Student: How does a small protein grip a site made mostly of loops, where greasy side chains lie among exposed backbone groups and scattered charges? The target is the flagellar assembly factor FliW, from an unclassified Spirochaetota bacterium, and the binder is an 87-residue minibinder.

Target: MVQIAMTNVETKAYGFVDVPESRILTFVKPILGFEDLEKFAIIDVRGLPGFYWLQSLENKNLAIIVSRPNKLLDQEYIIQIDNQESIFREMKLISRENLTCYLMVNVPQDPKQMTLNLMGPILVNSATLLAAQAISTKYTETKFPVFGIHNDDK

Starting binder: MIIPLGEKEGDDIAAFAFYDTDDGIGTLSIFRKENDEWVFDEQIEMSEEELREYLREHGFIDISENEDLQYEAFREAYDIAFDEAEQ

The two are predicted to dock like this:
Amino acid sequence: MVQIAMTNVETKAYGFVDVPESRILTFVKPILGFEDLEKFAIIDVRGLPGFYWLQSLENKNLAIIVSRPNKLLDQEYIIQIDNQESIFREMKLISRENLTCYLMVNVPQDPKQMTLNLMGPILVNSATLLAAQAISTKYTETKFPVFGIHNDDK
Amino acid sequence: MIIPLGEKEGDDIAAFAFYDTDDGIGTLSIFRKENDEWVFDEQIEMSEEELREYLREHGFIDISENEDLQYEAFREAYDIAFDEAEQ
Repeated sequence: MVQIAMTNVETKAYGFVDVPESRILTFVKPILGFEDLEKFAIIDVRGLPGFYWLQSLENKNLAIIVSRPNKLLDQEYIIQIDNQESIFREMKLISRENLTCYLMVNVPQDPKQMTLNLMGPILVNSATLLAAQAISTKYTETKFPVFGIHNDDK
Repeated sequence: MIIPLGEKEGDDIAAFAFYDTDDGIGTLSIFRKENDEWVFDEQIEMSEEELREYLREHGFIDISENEDLQYEAFREAYDIAFDEAEQ
């Protein structure tokens, strides 16, 4: 009988939380600015569906807010990245059906100014739990607005 | 995409109803004011039909067709959910 493996993670927001190992990621291409941090846990933001903490296992005070593109965007996010073949090989990605995408959410002091980093997607292979921050070749926006006035449909 | 369908706020309870159009899952998120600060109480997943019935039975304000109110509800839920990190 195989039991579900859990790791007790000290989190910035919630203290200690038991996290299934299927939610613990190993970055083969680091998050820009955090090149020494390799292991992160994905933890639901309590009360806010579609938002997650990307919690470092190596620095308990570092957690980044991420979301799935389809939870905040009404148009499809296209995964088209620089060095794609090399990155997918390092993630051991065999089938695109295992490719999951998260976008970093910038949360300034004024929450109506919430933005998404479309240029720097965080990619996860759900079969291997290997992850990478990539650079989009399709999007240049690092602070794409989530709320408020739509850009003029153009 | 996640959209707010309803909200209900009292003096010490704030509740928000979200519907995920991609996954077909409704979520009721409840926050409670304790010591003058909002804290997460519980989150309940249900079908769209169950969520809409819950909203009717408990007097939620229906905001499903008002984009301005949906934006304000989402922003308020966001403020509450992340306010604890600024303490």

Tutor: It has to cover nonpolar surface while giving partners to the polar groups it buries. The starting binder lays its sheet against the target's R46 to P49 loop and puts acidic residues near the target's K71. Its second helix presents aromatic rings to target residues including L48, W53, P111 and F147. All structures and outcomes here are computed predictions, not measurements.

Student: Each step mutates the binder and is compared with the running best, initially the starting design. What does Y71W do?

Tutor: It comes out about level by the score, so it is not kept. The binder's Y71, on the second helix, lies against the target's K112 and F147. Tryptophan reaches only F147, and the larger ring brings no evident benefit.

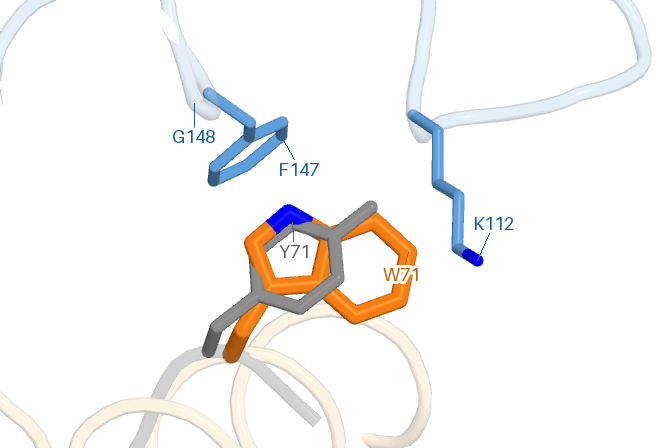
Y71W near the target's K112, F147 and G148, with the old side chain gray, the new one orange and target residues blue. Only one of the repeated predictions is pictured each time, with dashes for its possible hydrogen bonds; the discussion ignores those that don't recur across predictions.

Student: What about F18L+S29P?

Tutor: That pair is far inferior by the score. On the binder's second strand, leucine still meets the target's P49. On the third, proline still touches the target's G47 but loses serine's hydrogen bond to its backbone. Proline lacks an amide hydrogen and may disturb the sheet, though either mutation could be responsible.

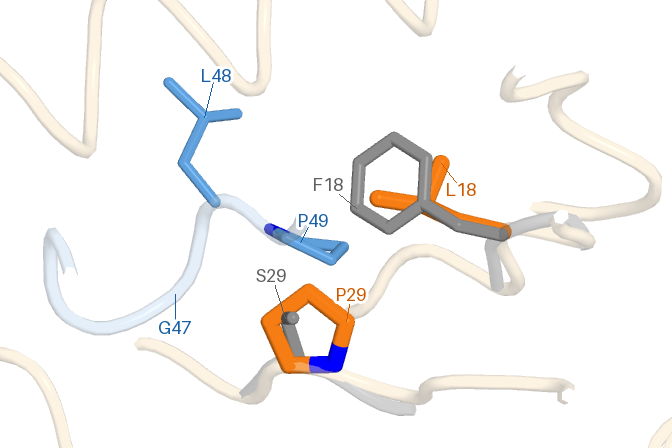
F18L+S29P beside the target's G47, L48 and P49.

Student: And D23Y+F40Y?

Tutor: The result is inferior by the score. The binder's loop residue D23 forms a salt bridge with the target's K71, which tyrosine hardly reaches. Y40, on the fourth strand, covers the target's R46 and G47 as phenylalanine does. The lost charge pair is a plausible cause, but it is not tested alone.

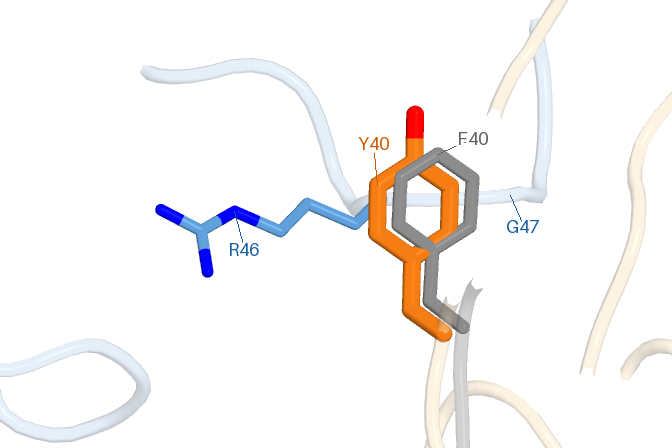
F40Y beside the target's R46 and G47.

Student: How does Y78E fare?

Tutor: By the score, little changes. The binder's Y78, on the second helix, touches the target's L48, V107, P111 and M114, and glutamate keeps only V107 and M114. Meanwhile the binder's F82 gains the target's V107, and its A85 gains W53, perhaps compensating. Tyrosine stays.

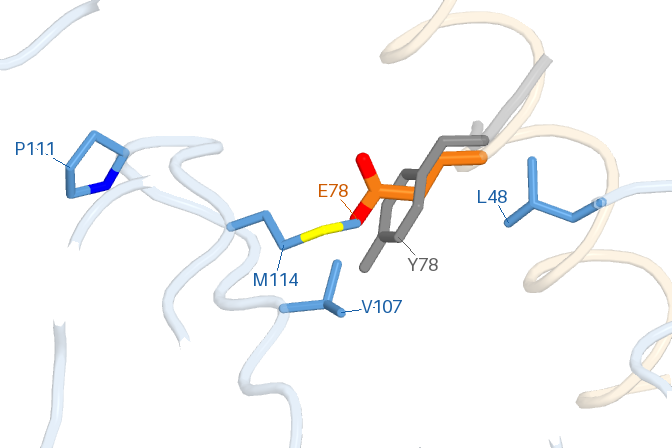
Y78E among the target's L48, V107, P111 and M114.

Student: What happens with D22E?

Tutor: It roughly ties with the running best. The longer acid keeps this binder loop's hydrogen bond to the target's N70 and adds a salt bridge to K71. That lysine already pairs with the binder's D20 and D23, so another partner may add little.

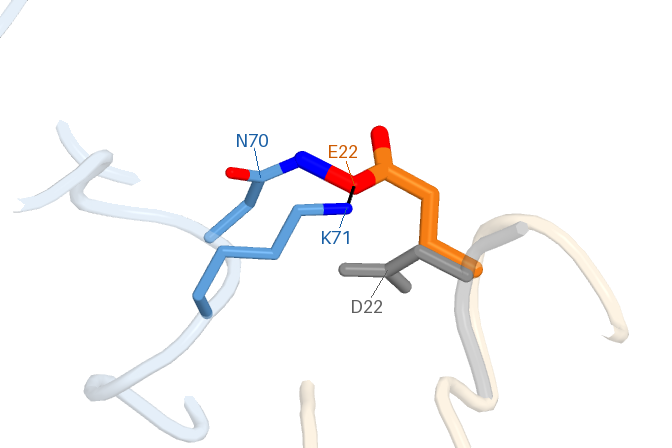
D22E beside the target's N70 and K71.

Student: What comes of F18I+F31Y?

Tutor: A far inferior design, by the score. I18 still meets the target's P49, while Y31, on the third strand, trades nonpolar contact with the target's G47 for a hydrogen bond to its backbone. The helix gains contacts, but the binder's I2 loses the target's P49 and its backbone bond to K71. The sheet may sit less well, though neither mutation can be singled out.

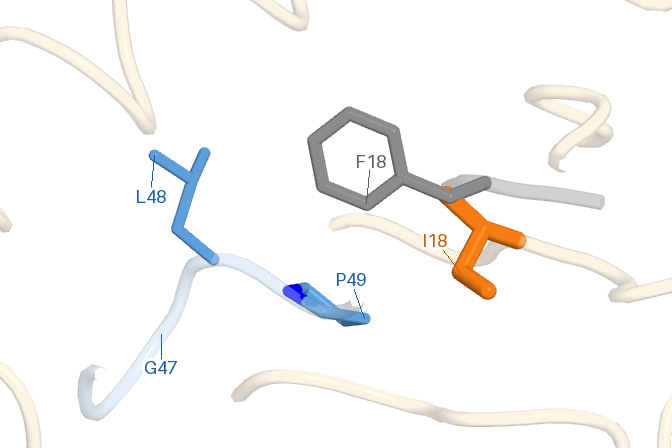
F18I beside the target's G47, L48 and P49.

Student: And S29A?

Tutor: This is superior by the score and becomes the running best. Alanine gives up serine's hydrogen bond to the target's G47 but stays against that residue. Elsewhere, the binder's F74 gains the target's M114, and its Y78 leaves M114 and hydrogen-bonds to the backbone of P108, while its I2 loses the backbone bond to K71. A methyl group may suit this snug spot because it is cheaper to bury than a hydroxyl. Losing serine's bond is thus unlikely, alone, to explain the proline pair.

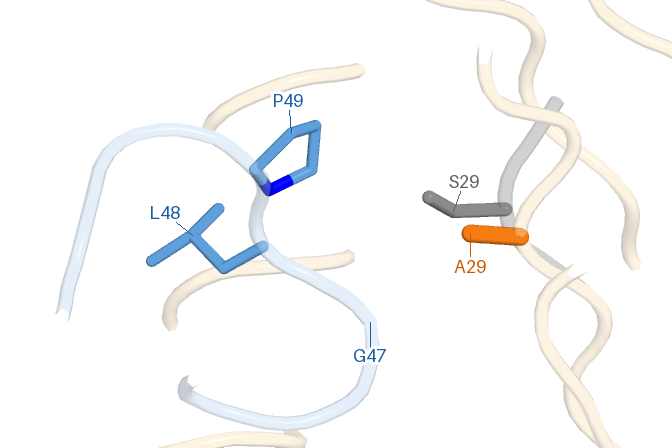
S29A beside the target's G47, L48 and P49.

Student: With A29 carried forward, what does F40E+E86P give?

Tutor: The score rates it inferior. E40 keeps contact with the target's R46 but uncovers G47. Near the end of the second helix, the binder's E86 only grazes the target's Q109, and proline makes no lasting contact. Either the missing ring or a disturbed helix end could account for this.

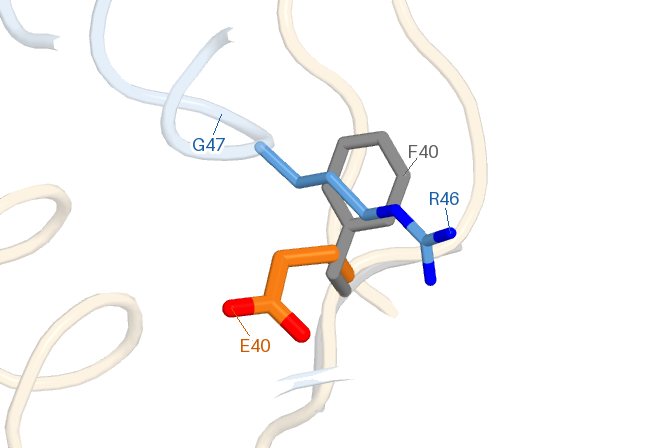
F40E beside the target's R46 and G47.

Student: What about F40R alone?

Tutor: It is inferior by the score as well. Arginine loses the target's G47 and brings positive charge close to R46. Repulsion may contribute, but glutamate also leaves G47 uncovered, which suggests that the flat ring's coverage matters.

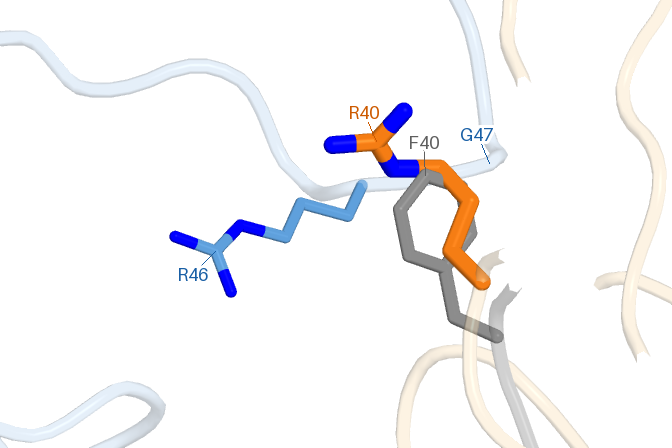
F40R beside the target's R46 and G47.

Student: How about I2R+F31S?

Tutor: By the score, that is far inferior. The binder's I2, on the first strand, rests against the target's P49 and K71, and arginine replaces this with a hydrogen bond to the P49 backbone. S31 loses hold of the target's G47, and the binder's Y78 shifts from L48 to M114. Both mutations remove nonpolar contact, a likely shared cost.

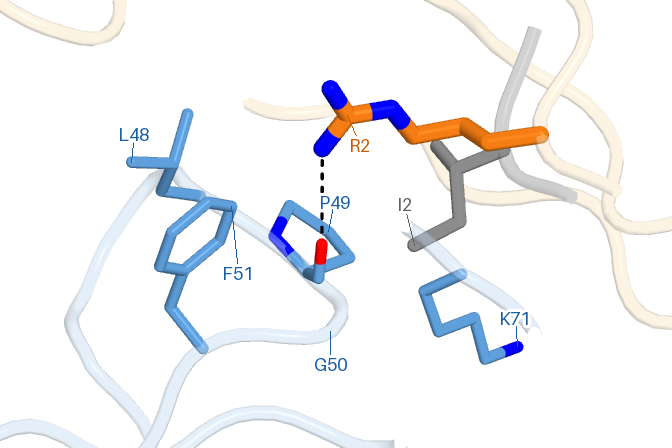
I2R near the target's L48, P49, G50, F51 and K71.

Student: What does reversing a charge with D79K do?

Tutor: The score is essentially unmoved, so aspartate stays. In the running best, this helix residue only brushes the target's Q109, and lysine finds no stable partner. The position seems too peripheral for its charge to matter much.

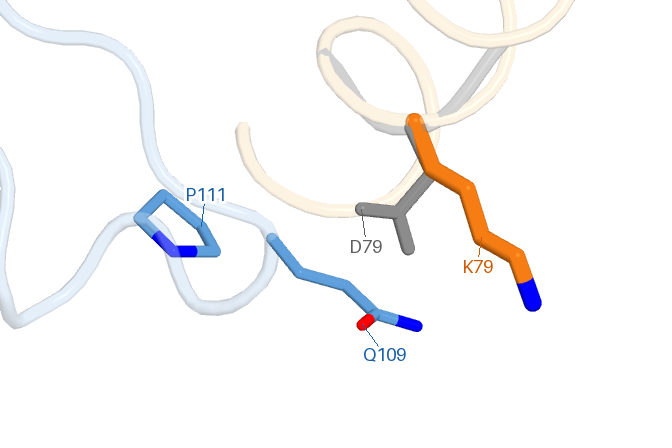
D79K near the target's Q109 and P111.

Student: And F82M?

Tutor: The two designs are about equal by the score. The binder's F82 reaches from the helix to the target's V45, L48, W53, I65 and V107, whereas methionine keeps only W53 and I65. Other contacts come and go, with the binder's Y71 gaining hydrogen bonds to the backbone of the target's K112 and Q113. A flexible nonpolar chain appears tolerable, but F82 remains.

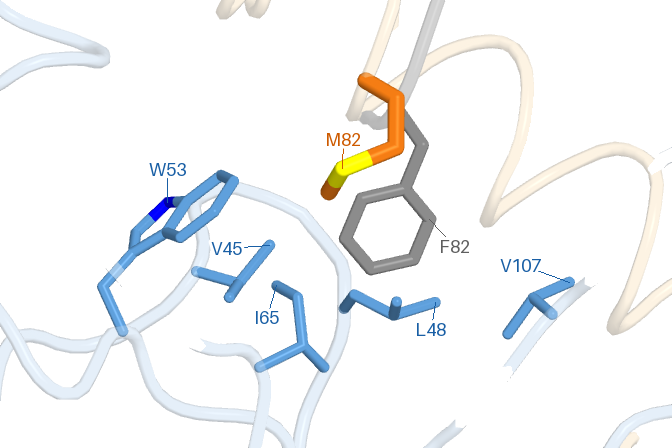
F82M among the target's V45, L48, W53, I65 and V107.

Student: Where does I2F+F40A land?

Tutor: It is far inferior by the score. F2 keeps the target's P49 and K71, adds G50 and restores the backbone bond to K71. A40 touches the target's R46 but not G47. Losing that ring fits the earlier steps, although a cost from the bulkier F2 cannot be excluded.

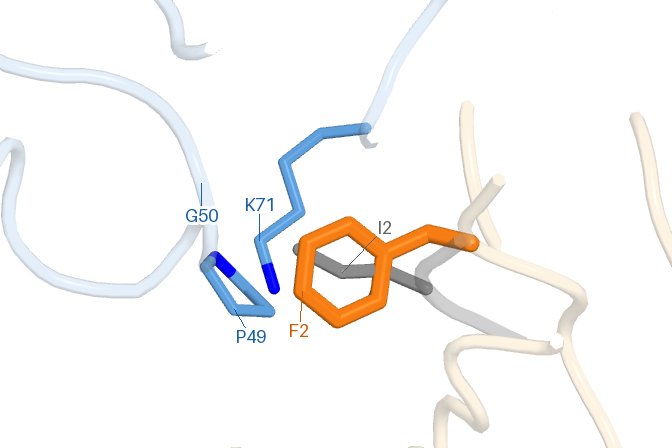
I2F beside the target's P49, G50 and K71.

Student: What is the outcome of Q43H+E86D?

Tutor: The score finds it inferior to the running best. The binder's Q43, on the fourth strand, hydrogen-bonds to the backbone of the target's G47, while neither H43 nor D86 holds a contact. Since E86 contributes little contact, the lost bond is the likelier explanation.

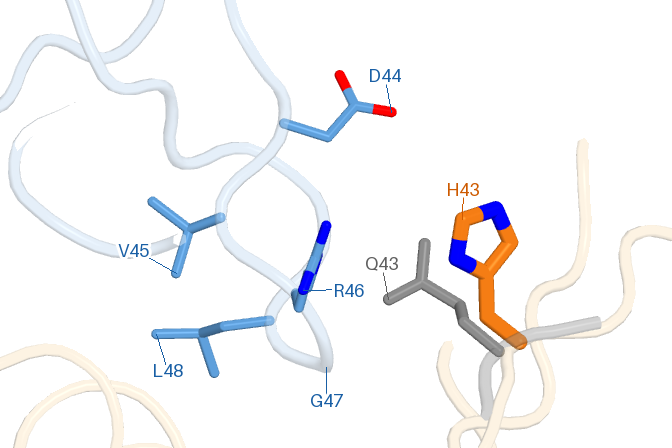
Q43H near the target's loop from D44 to L48.

Student: And of Q43M+F74H?

Tutor: That combination proves far inferior by the score. Methionine touches the target's G47 without glutamine's hydrogen bond. On the helix, the binder's F74 contacts the target's L48, F51, M114 and F147, but histidine retains only F147, and the neighbouring Y78 loses V107 and P108. A smaller, polar ring probably suits this greasy patch poorly, although the two losses cannot be separated.

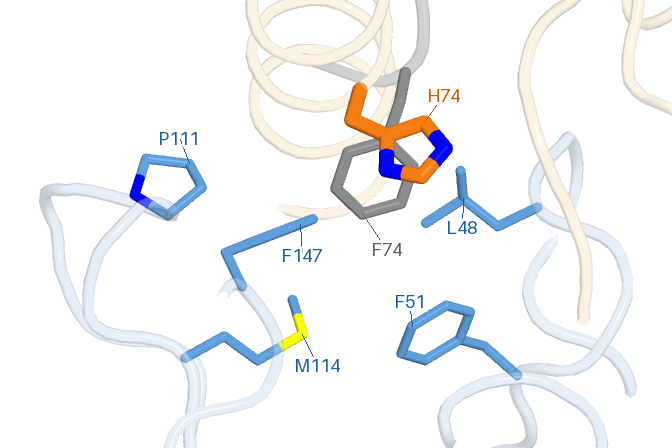
F74H among the target's L48, F51, P111, M114 and F147.

Student: What does I44V change?

Tutor: Next to nothing by the score, and it is not adopted. Neither side chain at this fourth-strand position makes sustained contact with the target.

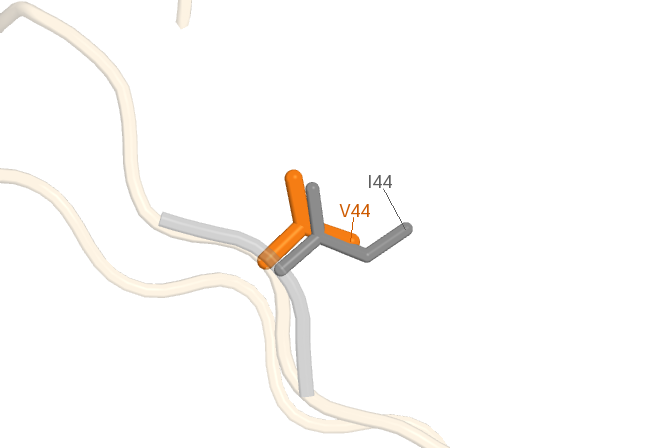
I44V, with no target residue close enough to draw.

Student: How does I63V+E86W fare?

Tutor: It is superior by the score, and both mutations enter the running best. The binder's loop position 63 stays off the target with either residue. Where E86 merely skims the target's Q109, tryptophan lies against P108 and Q109 and hydrogen-bonds to the V107 backbone. The binder's I2 also regains its backbone bond to the target's K71. Tryptophan offers both a broad face and a hydrogen-bond donor, making it the likelier contributor, but no variant isolates it.

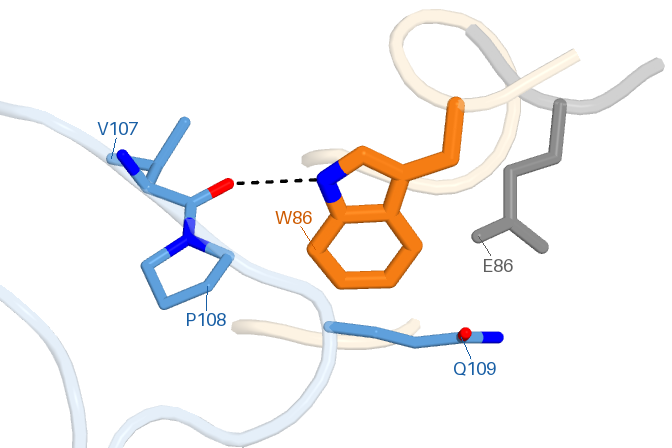
E86W beside the target's V107, P108 and Q109.

Student: What about S47T?

Tutor: The score shows no real difference, so serine stays. The binder's loop residue 47 has no regular contact with the target, with or without the added methyl group.

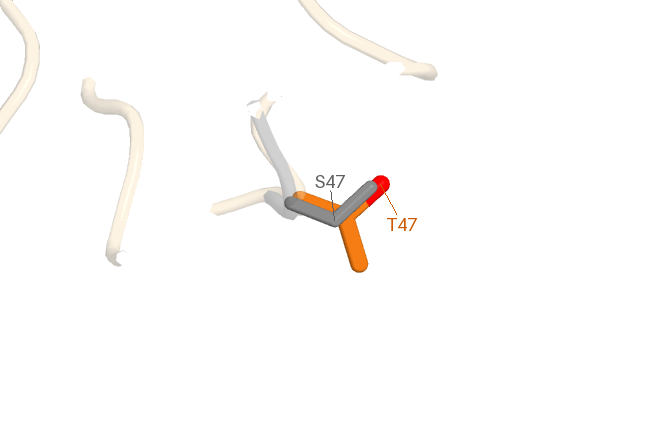
S47T, with no target residue near enough to draw.

Student: Which design is best overall?

Tutor: The one carrying S29A+I63V+E86W. It is far superior to the start by the score, and its interface is predicted with confidence.

Final binder: MIIPLGEKEGDDIAAFAFYDTDDGIGTLAIFRKENDEWVFDEQIEMSEEELREYLREHGFIDVSENEDLQYEAFREAYDIAFDEAWQ

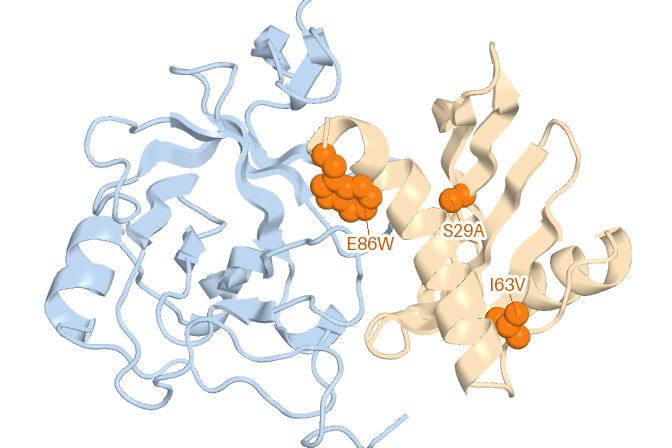
The final complex, with the target pale blue, the binder pale orange and the side chains that differ from the start as orange spheres.

Student: So what does this target want from a binder?

Tutor: The predictions favor close, mostly nonpolar cover over the target's G47 to P49 stretch. On the binder's sheet, that means a small alanine at 29, phenylalanine at 40 and a glutamine at 43 to bond with the target's backbone. They also favor keeping the binder's I2, F18, F31 and D23, the last paired with the target's K71, although the evidence for these and for Q43 comes from combined mutations.

On the binder's helix, they favor a nonpolar ring at 74 against the target's L48, F51, M114 and F147, and probably tryptophan at 86 against V107 to Q109. The binder's Y71, Y78 and F82 contribute contacts, yet each tolerates the replacement tried.

The modelled outcomes argue against charged or tiny side chains at binder position 40 and, less certainly, against proline in the third strand or trading nonpolar cover for polar groups at 2, 31 and 74. An added hydrogen bond or salt bridge does not by itself ensure better predicted binding.